Designing a nanobody against a rhodanese-related sulfurtransferase

The target is a rhodanese-related sulfurtransferase from the Terrabacteria group, possibly a single domain of it: MSILADIQKWYASNCDGEWEHGFGITINTLDNPGWSVTINLKDTNLEGKNFEPFQNEASEERWIYCSVEENKFRGAGDETKLEEILKVFLDWAFVAKRRLVETARTAH

The starting binder is this nanobody: EVQLVESGGGLVQAGGSLGLSCSASGLLLSIYDVGWYRQAPGKQREFVARITTRGSTDYADTVKGRFTISRDNAKNTVYLQMNSLKPEDTAVYYCSSKLADIVEYWGQGTLVTVSS

The two are predicted to dock like this:
Amino acid sequence: MSILADIQKWYASNCDGEWEHGFGITINTLDNPGWSVTINLKDTNLEGKNFEPFQNEASEERWIYCSVEENKFRGAGDETKLEEILKVFLDWAFVAKRRLVETARTAH
Amino acid sequence: EVQLVESGGGLVQAGGSLGLSCSASGLLLSIYDVGWYRQAPGKQREFVARITTRGSTDYADTVKGRFTISRDNAKNTVYLQMNSLKPEDTAVYYCSSKLADIVEYWGQGTLVTVSS
Repeated sequence: MSILADIQKWYASNCDGEWEHGFGITINTLDNPGWSVTINLKDTNLEGKNFEPFQNEASEERWIYCSVEENKFRGAGDETKLEEILKVFLDWAFVAKRRLVETARTAH
Repeated sequence: EVQLVESGGGLVQAGGSLGLSCSASGLLLSIYDVGWYRQAPGKQREFVARITTRGSTDYADTVKGRFTISRDNAKNTVYLQMNSLKPEDTAVYYCSSKLADIVEYWGQGTLVTVSS
């Protein structure tokens, strides 16, 4: 399914008359230039779920950072990274755990 | 591993000048807003100067006209030139880098002592 459709599905699944009033998803541009994405995790099934910070600063022009702190997913990246930020979130949000553990065991 | 390392601190006479450096490893400082903060013994940390990724600068009123912040992205370093120093400028000076509203790194600080 498209990243746009999946982000809409996740947002809709958390709308309960209360949660969405805390500005559940915010997307801004950055002066770098770039994108900033903040997603409110409080009172969702993602609250307290472990997230491995993701960072790649390949150059001044190509960079991305994603983390979870203080019950918020926070992503930023250069002007080409909006979709990748959302994909990082969705891959984490819709899969209880990456198959990394299973893949590491079967690969070894 | 990300590190911010301040250097250039020391003892200087009132009216003198001192240049501080903040060097970064493990990050590209050019994509970060960088600030200098200071903390005197028994006081809260206070803002001194800030430089954005686009080169805009901002200063605390107490240091305007005396301090100058600059960056050299090729050297991955930010500088604080301090002129006309006063005893009240005595503090530990910290470098901080911030990427968007997401992550903030701090150095361990460098001591500046201004004697009268």

The site lies mainly on the target's strands, including E57, W63, Y65 and R74, with loop residues D31, N32 and E60 alongside. The nanobody reaches it through its three binding loops, CDR1, CDR2 and CDR3. Numbering runs sequentially along each chain and follows no antibody scheme. All structures and binding outcomes here are computed predictions, not assay results.

Every change is made in the binder. Each mutant is built on and compared with the reference, the best design so far, initially the starting nanobody.

1. Problem: D101 in CDR3 hydrogen-bonds through its backbone to target R74. What does D101E do? Solution: Predicted binding is about the same, so the reference stays. E101 only grazes R74, and binder S30 loses its hydrogen bond to target E60. A longer acid apparently gains nothing from the nearby positive charge.

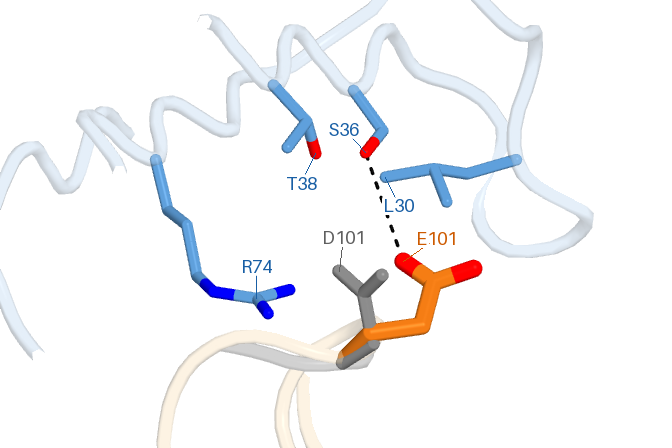
D101E near target L30, S36, T38 and R74, with the old side chain gray, the new one orange and the target's residues blue. Each close-up shows one of several predicted models, with close polar atoms joined by dashes; the description keeps to bonds found in a majority of the models.

2. Problem: Y32 in CDR1 hydrogen-bonds to and rests against target E57, while V103 in CDR3 contacts target Y65. How does Y32R+V103W fare? Solution: It is predicted to bind more tightly and becomes the reference. R32 forms a salt bridge with E57. W103 spreads over target Y65, R74, G75 and A76 and hydrogen-bonds to target S67. Binder Y105 gains a hydrogen bond to Y65, while binder I102 leaves G75 and A76 and binder S30 loses its hydrogen bond to target E60. Charge pairing and broader aromatic coverage could both help, but their shares are unknown.

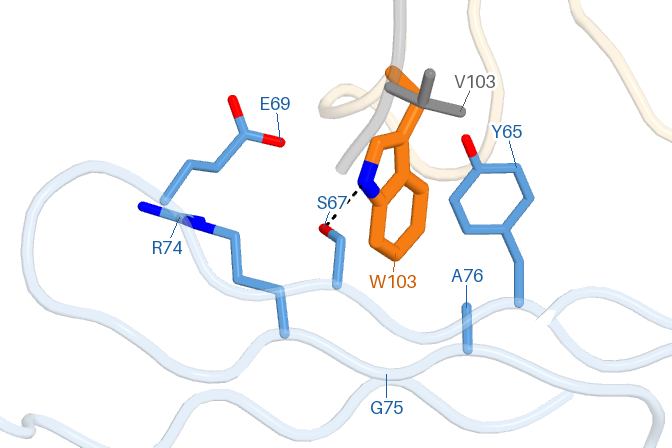
V103W with target Y65, S67, E69, R74, G75 and A76.

3. Problem: L27 in CDR1 only brushes target Q55 and E57. What follows from L27V? Solution: Predicted binding holds level, and the reference stands. V27 lightly touches target E57 and Y65. Binder S30 and R32 gain hydrogen bonds to target E60 and Y65, respectively, while binder Y105 loses its bond to Y65 and binder L28 stops packing against E57. These shifts may cancel out.

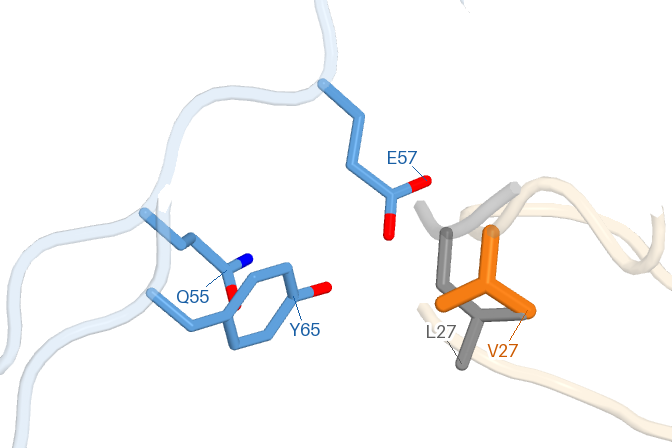
L27V beside target Q55, E57 and Y65.

4. Problem: I31 in CDR1 nestles against target E57, E60 and W63, its backbone hydrogen-bonded to target N32. R54 in CDR2 lies against target D31 and forms a salt bridge with it. What is the effect of I31V+R54N? Solution: The pair is predicted to diminish binding greatly and is dropped. No reliable bound structure emerges. Valine may fill the space less well and asparagine lacks the positive charge, so either could be responsible.

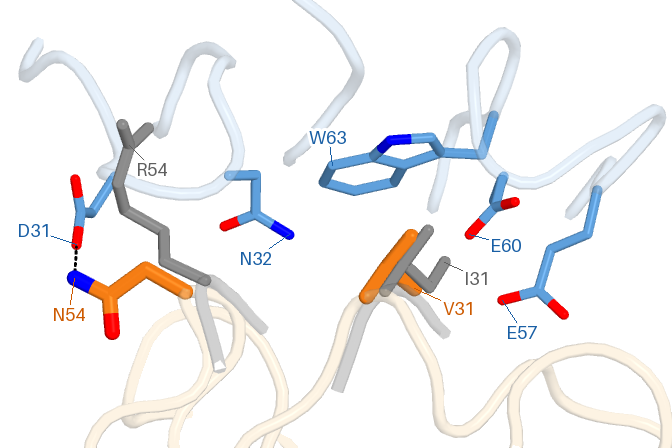
I31V+R54N with target D31, N32, E57, E60 and W63.

5. Problem: Y105 in CDR3 hydrogen-bonds to target Y65. What happens with Y105T? Solution: Binding is predicted to stay much as it is, and the reference is kept. T105 has no lasting contact with the target, suggesting that the hydrogen bond contributes little.

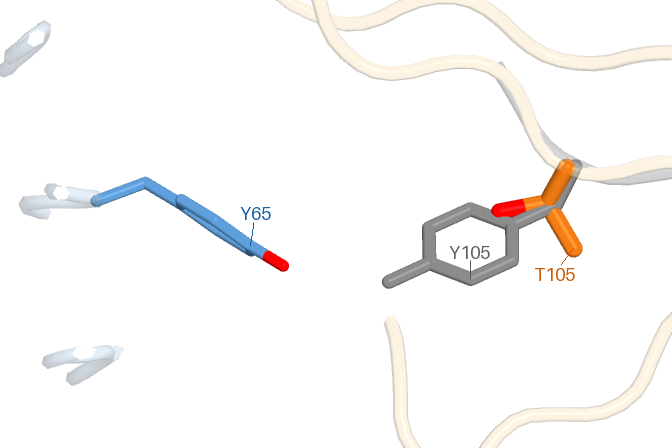
Y105T near target Y65.

6. Problem: In CDR1, the backbone of G26 hydrogen-bonds to target Q55, and S30 sits against target E60. How does G26A+S30N compare? Solution: This mutant is predicted to bind far more weakly and is discarded. Its placement on the target is uncertain. Asparagine might crowd E60, or alanine might restrict the loop, but the two effects cannot be separated.

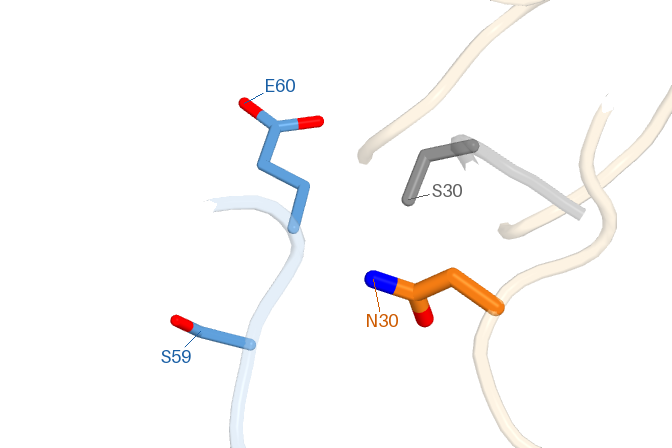
S30N, laid onto the reference's pose, with target S59 and E60.

7. Problem: G26 has its backbone bond to target Q55, and L27 skims target Q55 and E57. What does G26I+L27F do? Solution: Predicted binding hardly moves, so the reference remains. I26 makes no steady contact, and F27 just grazes E57. Glycine seems dispensable here, which shifts suspicion in the previous mutant toward S30N.

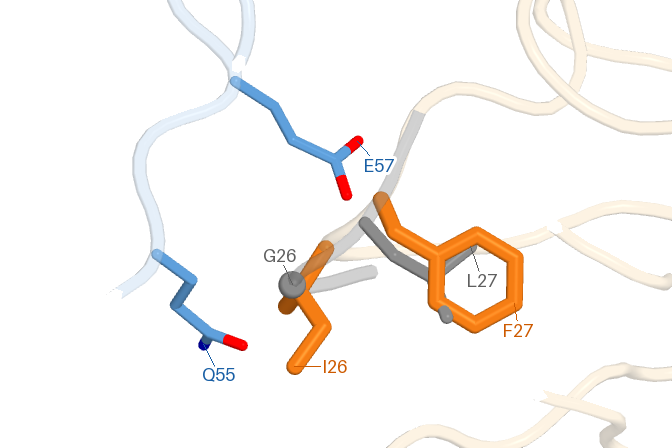
G26I+L27F near target Q55 and E57.

8. Problem: L28 in CDR1 lies against target E57 and S59, with a backbone hydrogen bond to E57. Y105 hydrogen-bonds to target Y65. What comes of L28D+Y105R? Solution: Predicted binding falls sharply, and the mutant is set aside. No convincing complex is found. Aspartate would replace a hydrophobic contact with a negative charge beside acidic E57, a plausible cause, although the arginine may also interfere.

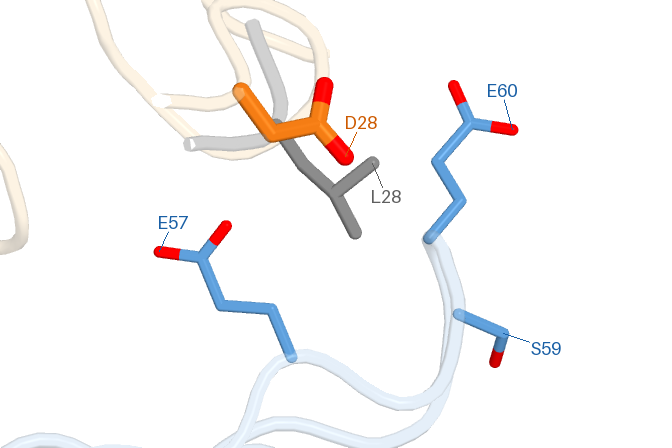
L28D with target E57, S59 and E60.

9. Problem: S30 touches target E60, and I102 in CDR3 leans on target R74. How does S30A+I102Y perform? Solution: The changes are predicted to boost binding, and both enter the reference. A30 keeps the E60 contact, while Y102 stays against R74 and adds a hydrogen bond to target E69. Tyrosine's ring and hydroxyl seem suited to these charged neighbours, though alanine may share the credit.

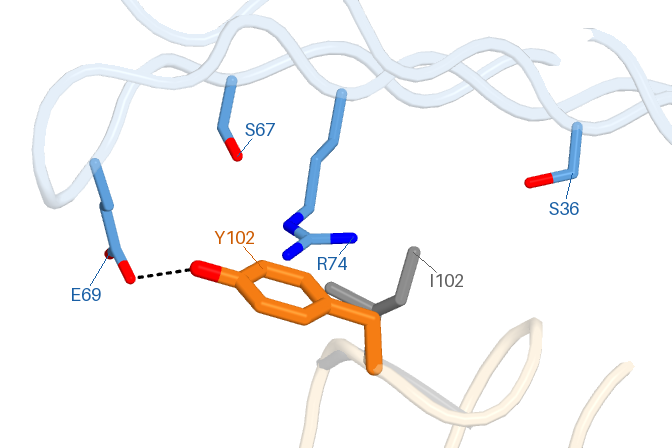
I102Y with target S36, S67, E69 and R74.

10. Problem: A30 contacts target E60. I31 fits against target E57, E60 and W63 and bonds through its backbone to target N32. What does A30Y+I31V bring? Solution: Much weaker binding is predicted, so neither change is kept. The binder has no dependable position on the target. Tyrosine may be too bulky, but I31V also appears in an earlier large loss, leaving both suspect.

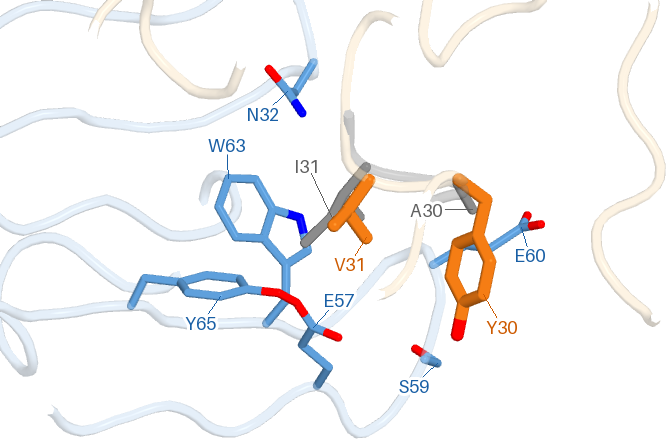
A30Y+I31V among target N32, E57, S59, E60, W63 and Y65.

11. Problem: R54 rests against target D31. What is the result of R54W? Solution: This single change is predicted to diminish binding severely and is rejected. No trustworthy bound arrangement is obtained. A flexible, positive side chain probably suits the acidic D31 better than a rigid, neutral ring system.

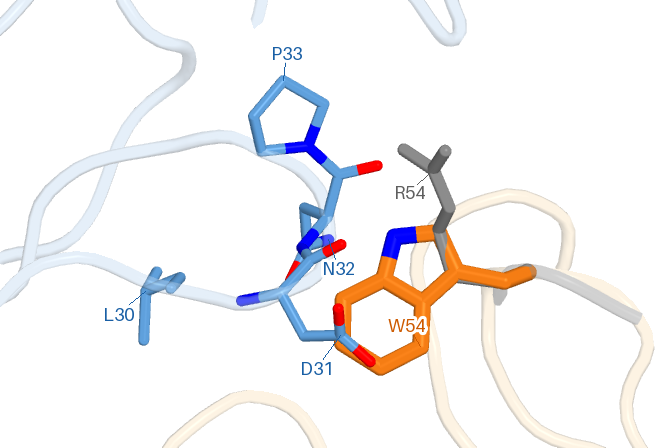
R54W, laid onto the reference's pose, with target L30, D31, N32 and P33.

12. Problem: L28 contacts target E57 and S59, with its backbone bonded to E57. How does L28F fare? Solution: Tighter binding is predicted, making this mutant the reference. F28 keeps those contacts and also reaches target E60. Binder R32 gains a hydrogen bond to target Y65, and binder W103 now touches target C66, while binder G26 and Y105 lose their bonds to target Q55 and Y65. The larger ring likely covers this stretch more fully.

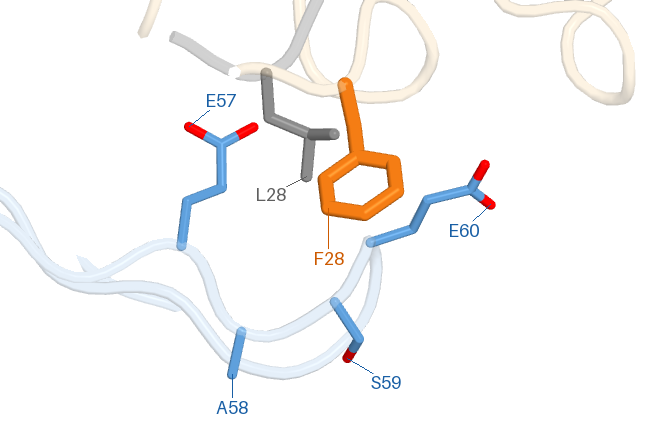
L28F along target E57, A58, S59 and E60.

13. Problem: L27 scarcely touches target E57, and E104 in CDR3 has no stable target contact. What happens with L27F+E104R? Solution: The mutant is predicted to bind much more weakly and is abandoned. Its binding position is unresolved. Direct contacts do not explain the loss. F27 is tolerated in mutant 7, which points toward the charge reversal, although the reference has since changed.

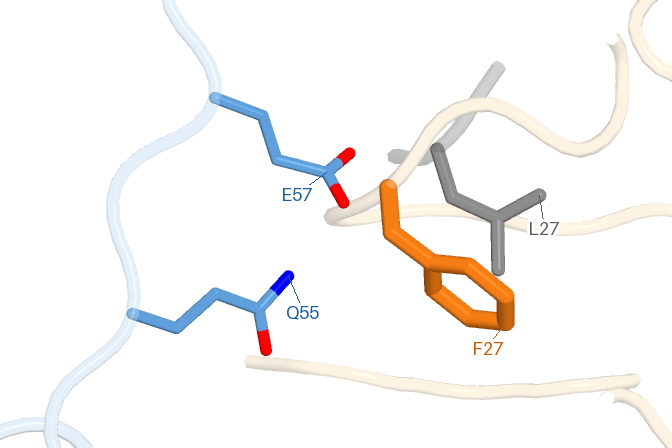
L27F near target Q55 and E57.

14. Problem: T52 in CDR2 makes no steady contact with the target. What does T52S do? Solution: Predicted binding is essentially unchanged, as is the reference. S52 also stays clear of the target, so the missing methyl group probably matters little.

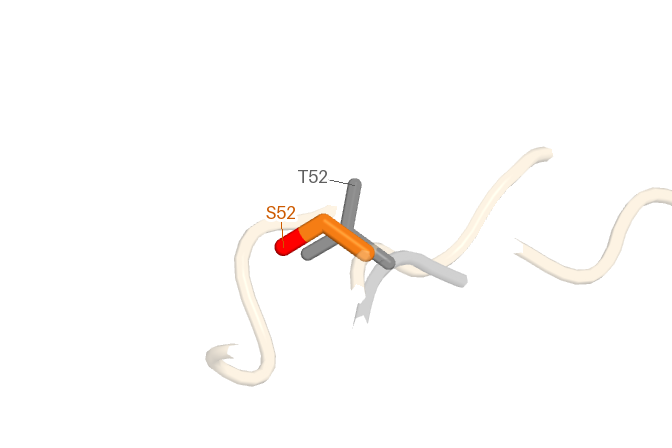
T52S, with no target residue close enough to draw.

15. Problem: K98 in CDR3 has no persistent target contact. How does K98L compare? Solution: The two designs are predicted to bind about equally, and the reference stays. L98 finds no partner either, suggesting that this charge is unimportant to the interface.

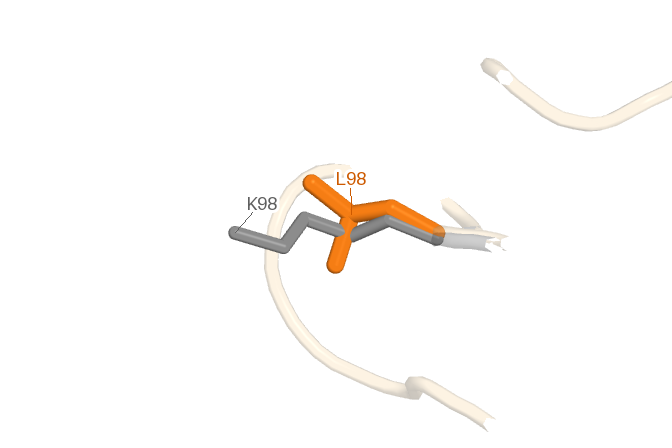
K98L, with no target residue near enough to show.

16. Problem: A30 touches target E60. W103 covers target Y65, C66, R74, G75 and A76 and hydrogen-bonds to target S67. What follows from A30H+W103N? Solution: A steep drop in binding is predicted, and the pair is discarded. No credible complex results. Asparagine cannot cover the area that tryptophan does, and histidine may crowd E60, so either or both could be at fault.

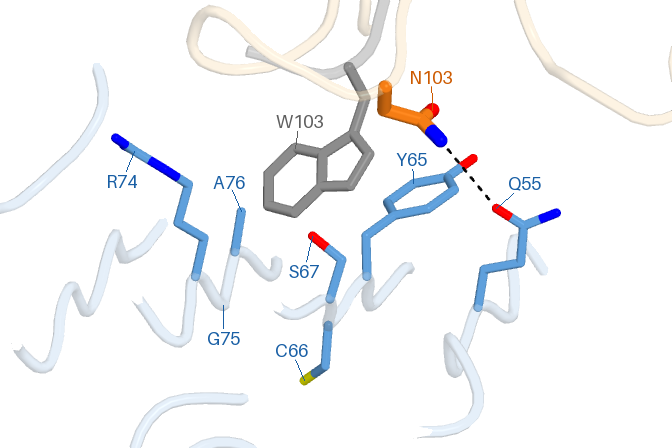
W103N with target Q55, Y65, C66, S67, R74, G75 and A76.

17. Problem: F28 lies across target E57, S59 and E60, with a backbone hydrogen bond to E57. What is the effect of F28A? Solution: It is predicted to diminish binding, so F28 stays. A28 retains the backbone bond but loses the packing, which suggests that the side chain itself contributes.

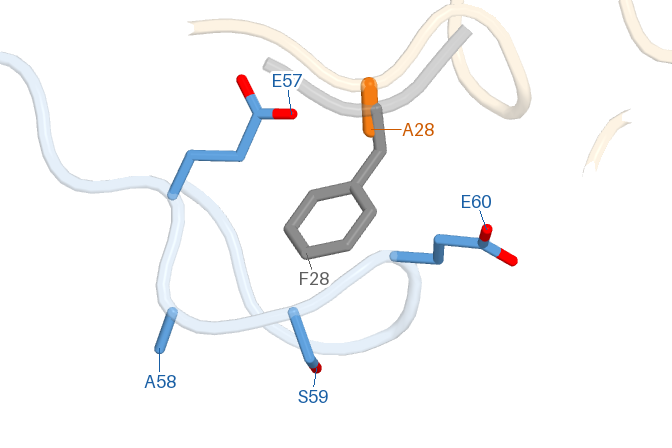
F28A along target E57, A58, S59 and E60.

The best design is mutant 12, which carries L28F+S30A+Y32R+I102Y+V103W. It is predicted to bind far more tightly than the starting nanobody, although confidence in its modelled interface is only moderate.

Its sequence is: EVQLVESGGGLVQAGGSLGLSCSASGLFLAIRDVGWYRQAPGKQREFVARITTRGSTDYADTVKGRFTISRDNAKNTVYLQMNSLKPEDTAVYYCSSKLADYWEYWGQGTLVTVSS

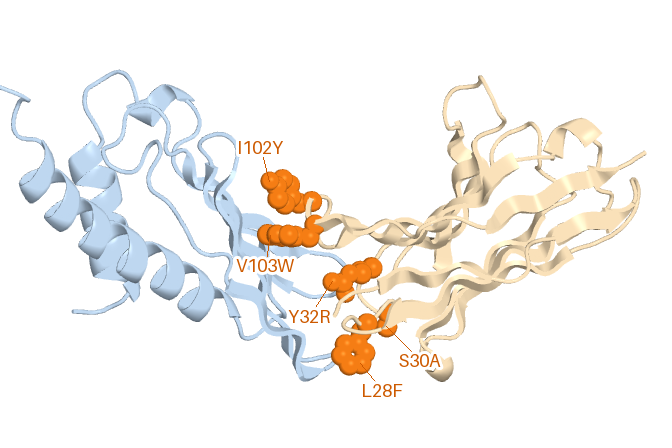
The whole final complex, with the target pale blue, the binder pale orange and the side chains that differ from the start as orange spheres.

For this target, the predictions favor broad side chains over the strands and positive charges facing acidic residues. In CDR1, they favor aromatic F28 across target E57, S59 and E60, a small residue at 30, hydrophobic I31 against target W63, and R32 paired with target E57. In CDR2, they favor R54 at target D31. In CDR3, they favor Y102 between target E69 and R74, and W103 over target Y65 to S67 and R74 to A76. Binder L99, against target W63 and Y65, and binder A100, against target L30, complete the interface but are untested.

The clearest changes to avoid are R54W and F28A, each tested alone. The predictions also caution against larger residues at binder position 30, an acid at 28, I31V, W103N and E104R, although each is tested only alongside another change. Binder positions 26, 27, 52, 98, 101 and 105 accept some substitutions, with no predicted gain.